Biochemist: How does a nanobody grip a surface made of an alanine-rich helix, exposed loop backbone and a few charged side chains? The target is a sulfurtransferase from Gemmatimonadaceae.

Target sequence: MPLDHRSAADVAALLATATPPVVIDVREQWEYDIAHLEGSVLIPLSTLPTRVDALDPTRTYALLCHHGMRSEMAGNWMAQHGFAQLINIDGGIDAWSVEVDPSLARY

Starting nanobody: QLQLVESGGGLVQAGGSMRLSCAASGFSFGTPMGWHRQAPGKQRELVAKIYLRYTYYDDSVKGRFTISRDNTKNTVYLQMNSLKVEDTAVYYCAATRTVNAEIVDYWGQGTQVTVSS

Structural biologist: Every structure and binding effect here is computed, not measured. Numbering runs sequentially along each chain, without an antibody scheme. Each mutant is compared with the template, the best design so far.

Biochemist: Do L52D and Y54F, in CDR2, weaken binding?

Structural biologist: Yes, they're predicted to. Leu52 rests against the target's Val100 and Asp101, whereas aspartate only grazes Val100 and may be repelled by Asp101. Phe54 still covers the target's Ala12 and Ala13, and adds Ala9.

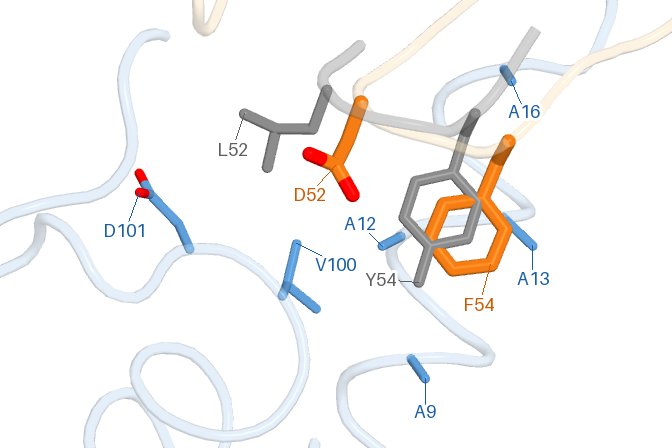
Y54F and L52D near target Ala12, Ala13, Val100 and Asp101, with old side chains gray, new ones orange and target residues blue. Here and below, any dashes link polar atoms that lie close in one sampled model; the discussion ignores those that don't recur across predictions.

Biochemist: Do L52Y and I103P do anything at all?

Structural biologist: Yes, they strengthen predicted binding, and both enter the template. Tyr52 keeps leucine's contacts and adds a hydrogen bond to target Asp101. In CDR3, Pro103 meets target Gly39 and Val41, as isoleucine does. The new bond is a plausible cause, but neither substitution appears alone.

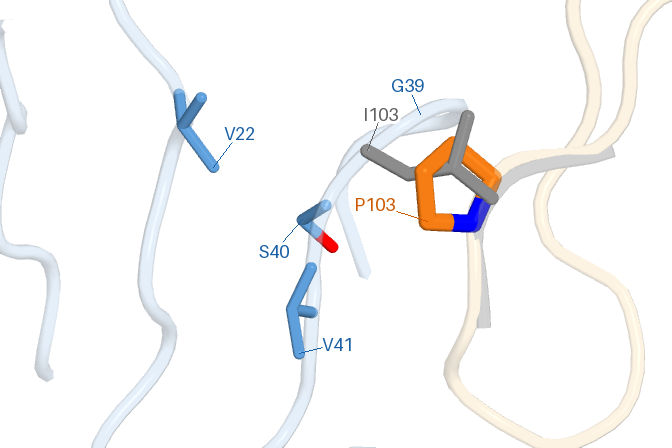
I103P beside target Val22, Gly39, Ser40 and Val41.

Biochemist: Do Y51L and Y56L help or hurt?

Structural biologist: They hurt badly in the model. Tyr51 lies against target Ala12, Leu15, Ala16 and Trp96, and leucine retains only Leu15. Leu56 preserves the contacts with target Thr17 and Ala18, so I suspect the missing ring at 51.

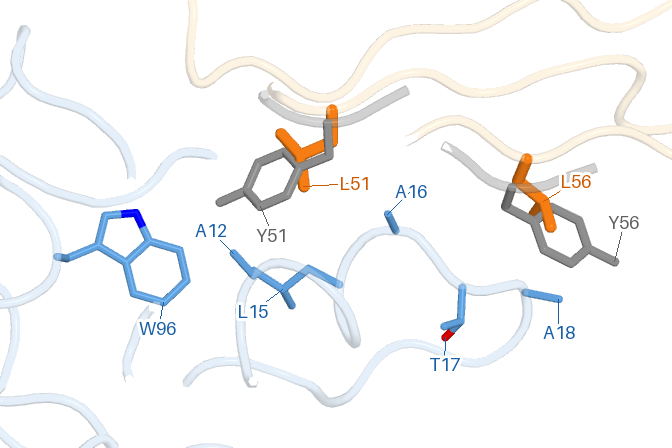
Y51L and Y56L with target Ala12, Leu15, Thr17, Ala18 and Trp96.

Biochemist: Does K49F with T98K weaken binding?

Structural biologist: Yes, the predicted loss is large. Lys49 hydrogen-bonds to the target backbone at Leu15 and Thr17, which a phenyl ring cannot do. Lys98 gives up threonine's bonds to the target's Glu38–Ser40 loop without finding a lasting partner, and the nanobody shifts.

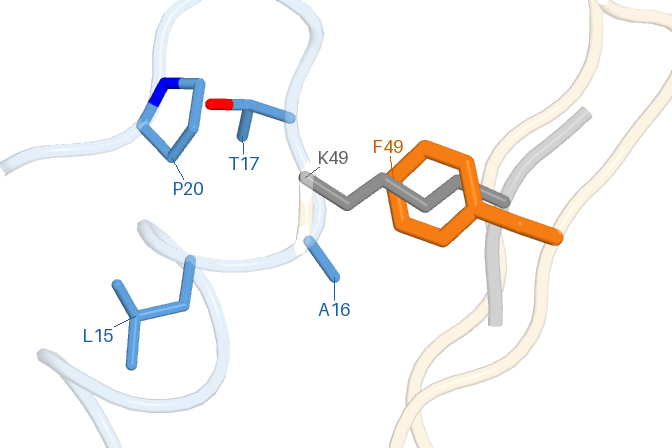
K49F beside target Leu15, Ala16 and Thr17.

Biochemist: Do F29N and Y54V have any effect?

Structural biologist: Yes, predicted binding is far weaker. In the template, CDR1's Phe29 only brushes target Asp101, while Tyr54 covers target Ala12 and Ala13 and bonds to Ala9's backbone. Losing that ring may matter, but the mutant can't be placed reliably, so its contacts are unknown.

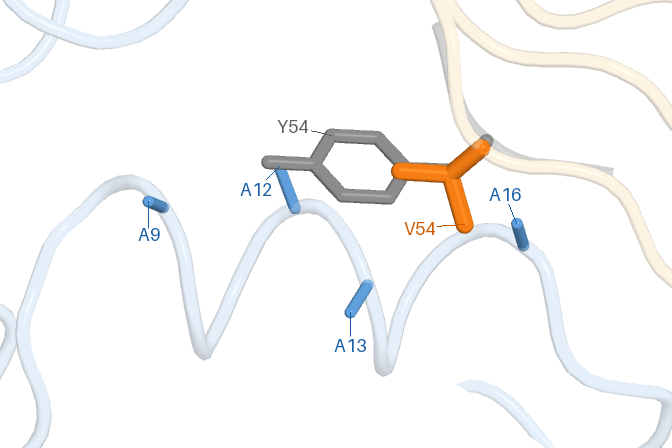
Y54V with target Ala9, Ala12 and Ala13.

Biochemist: Is Y51F with P103R a help or a hindrance?

Structural biologist: A hindrance, by prediction. Phe51 keeps all of tyrosine's packing, but Arg103 leaves target Gly39 and Val41 and settles nowhere. A long, charged side chain probably suits that nonpolar patch poorly.

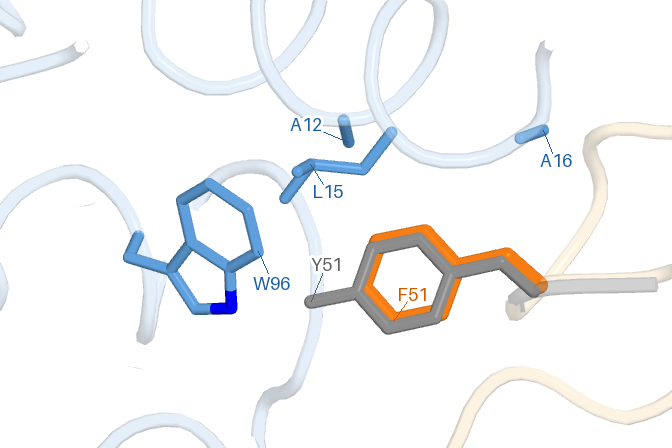
Y51F among target Ala12, Leu15, Ala16 and Trp96.

Biochemist: Do S28K and P32K, in CDR1, weaken binding?

Structural biologist: Yes, in the model they do. Both original residues skim target Glu38. Lys28 finds no stable partner, and Lys32 bonds to the backbone of target Leu15. The nanobody moves, losing Lys49's bond to that same residue and Arg97's salt bridge to target Glu38.

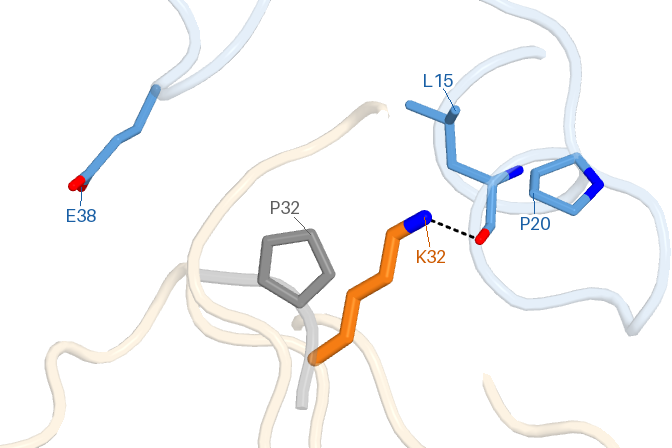
P32K with target Leu15, Pro20 and Glu38.

Biochemist: Do E102V and P103L change binding at all?

Structural biologist: Not really, they're predicted to be neutral, so the template stays. Val102 forfeits the salt bridge to target Arg51, while Leu103 trades target Gly39 and Val41 for Pro20 and Val22. The new hydrophobic contact may offset the loss.

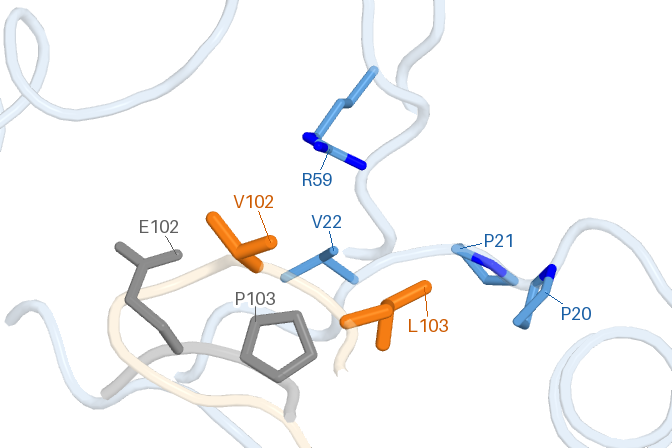
P103L and E102V near target Pro20, Val22 and Arg59, with the old binder laid onto the new pose.

Biochemist: Do P32H and Y56I help or hurt?

Structural biologist: They hurt predicted binding severely. His32 bonds to the backbone of target Leu15, and Lys49 loses its own bond there as the nanobody shifts, echoing the Lys32 mutant. Ile56 leaves target Thr17 and Ala18 and hardly reaches Ala16. Either substitution could be responsible.

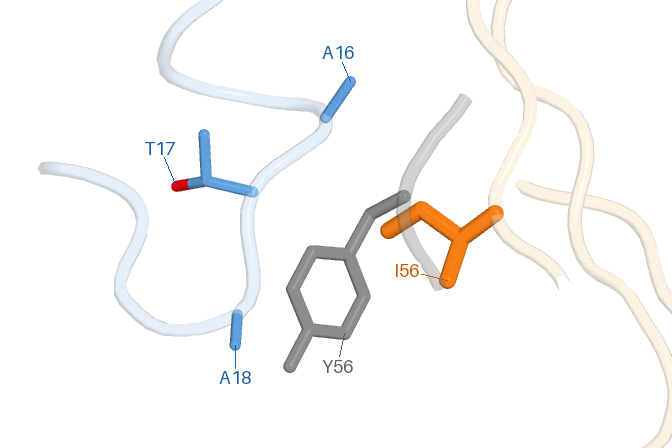
Y56I beside target Ala16, Thr17 and Ala18.

Biochemist: Is binding weaker with T98D and P103L?

Structural biologist: Yes, it's expected to be. Asp98 contacts target Gly39 and Val41 but lacks threonine's bonds to Glu38 and Ser40, and Leu103 now leans on target Arg59. Since Leu103 also appears in a neutral mutant, I suspect the aspartate, a negative charge near target Glu38.

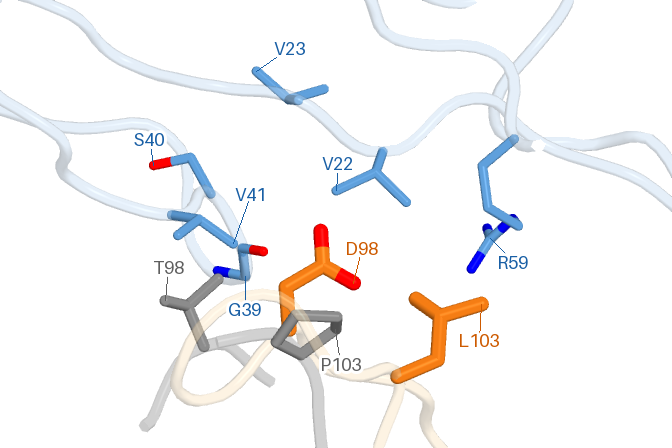
T98D and P103L near target Gly39, Val41 and Arg59, with the old binder laid onto the new pose.

Biochemist: Do Y52T and E102S do anything?

Structural biologist: Yes, they greatly weaken modelled binding. Thr52 reaches target Val100 but not Asp101, and Ser102 cannot replace the salt bridge to target Arg51. The nanobody shifts, and Thr98 loses its loop bonds too.

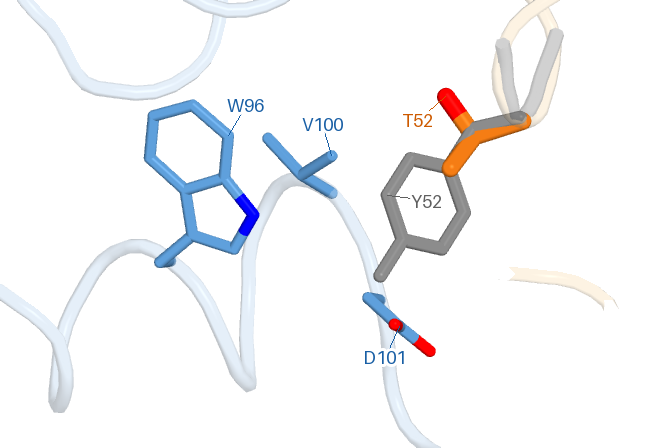
Y52T with target Trp96, Val100 and Asp101.

Biochemist: Does A101L with P103I help or hurt?

Structural biologist: Neither, by prediction, so the template is unchanged. Ala101's backbone bond to target Leu42 gives way to leucine packing against target Val41, Ala54 and Leu55. Ile103 settles on target Pro20 and Val22. The repositioned CDR3 seems to find a comparable fit.

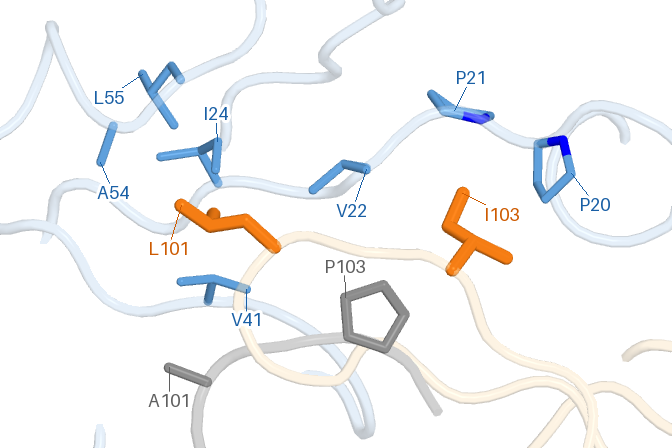
A101L and P103I near target Pro20, Val22, Val41 and Leu55, with the old binder laid onto the new pose.

Biochemist: Do K49M and Y56I weaken binding?

Structural biologist: Yes, sharply in the model. Methionine lacks lysine's ammonium group for bonding to the target backbone and makes no persistent contact. Ile56 slides to target Ala16, and in the shifted complex Tyr51 parts from target Trp96.

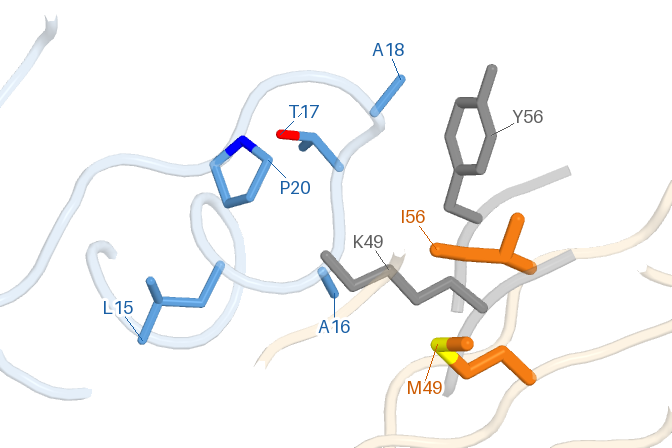
Y56I and K49M with target Leu15, Ala16, Thr17 and Ala18.

Biochemist: Do Y52A and R97Y make any difference?

Structural biologist: Yes, computed binding weakens. Ala52 is too short for target Asp101 and scarcely meets Val100, while uncharged Tyr97 cannot keep the salt bridge to target Glu38. The two losses can't be separated here.

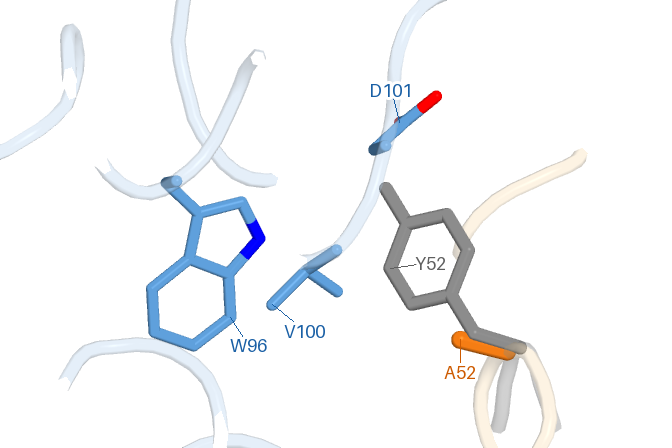
Y52A with target Trp96, Val100 and Asp101.

Biochemist: Do Y54V and A101I help or hurt?

Structural biologist: They hurt greatly in the prediction. They replace Tyr54 on the target's alanines and Ala101 beside target Leu42, and no trustworthy arrangement emerges to show new contacts. Both Y54V mutants behave this way, which suggests valine cannot stand in for the ring.

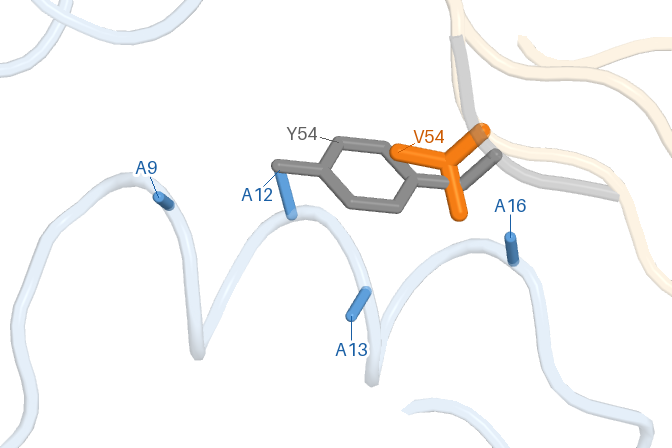
Y54V beside target Ala9, Ala12, Ala13 and Ala16.

Biochemist: Do T98H and P103Y weaken binding?

Structural biologist: Yes, that's the prediction. His98 lies along target Gly39 to Val41 without threonine's hydrogen bonds. Tyr103 meets target Val22 and Arg59 and bonds to Pro21's backbone. However, Ala101 loses its bond to target Leu42 and Glu102 its bridge to target Arg51, perhaps because the rings displace CDR3.

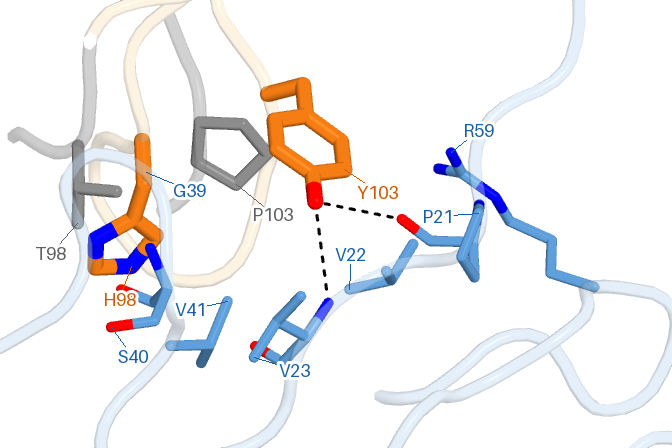
T98H and P103Y near target Pro21, Val22, Gly39 and Val41, with the old binder laid onto the new pose.

Biochemist: Do Y56N and T98V do anything at all?

Structural biologist: Yes, they strengthen predicted binding, and both join the template. Asn56 keeps target Thr17, and Val98 sits against target Gly39 without threonine's bonds. The nanobody shifts, so Glu102 pairs with target Arg59, though close to the like-charged Asp56, and Arg97 loses its salt bridge. With those polar losses, the contacts don't readily explain the gain.

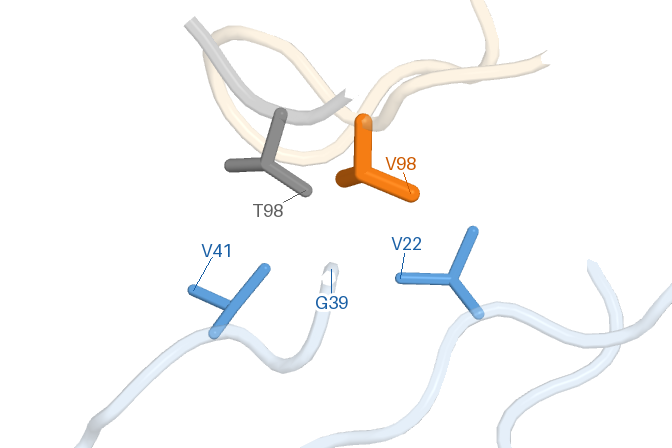
T98V near target Val22, Gly39 and Val41, with the old binder laid onto the new pose.

Biochemist: Which design comes out best?

Structural biologist: That one, carrying L52Y, Y56N, T98V and I103P. It is predicted to bind far better than the starting nanobody, with a confidently modelled interface.

Final sequence: QLQLVESGGGLVQAGGSMRLSCAASGFSFGTPMGWHRQAPGKQRELVAKIYYRYTNYDDSVKGRFTISRDNTKNTVYLQMNSLKVEDTAVYYCAATRVVNAEPVDYWGQGTQVTVSS

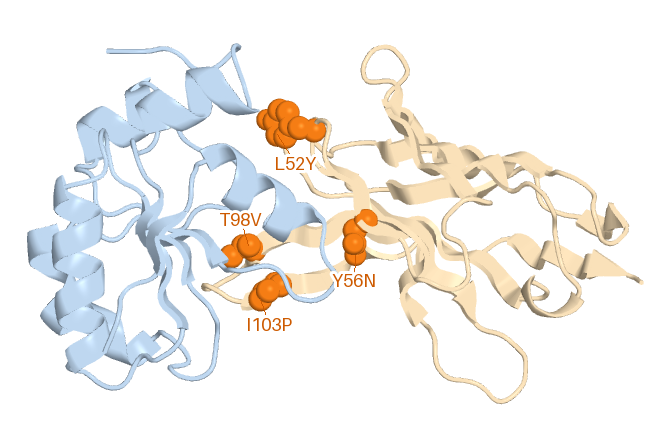
The whole final complex, with the target pale blue, the binder pale orange and side chains that differ from the start as orange spheres.

Biochemist: So what does this target want from a binder?

Structural biologist: The substitutions come in pairs, so individual preferences are inferences, but the predictions favor an interface carried by CDR2. That means Lys49 bonding to the target backbone at Thr17, aromatic rings at 51 and 54 covering the alanine-rich helix, and Tyr52 reaching target Val100 and Asp101. Position 56 can do without a ring, as asparagine shows.

CDR3 looks more adaptable. The predictions favor a small, uncharged residue at 98 against target Gly39, and proline or an aliphatic residue at 103 near target Val22, while its original salt bridges appear dispensable. They argue against nonpolar replacements for Lys49, smaller nonaromatic residues at 51, 52 or 54, lysine or histidine at 32, and charged or aromatic side chains at 98 or 103.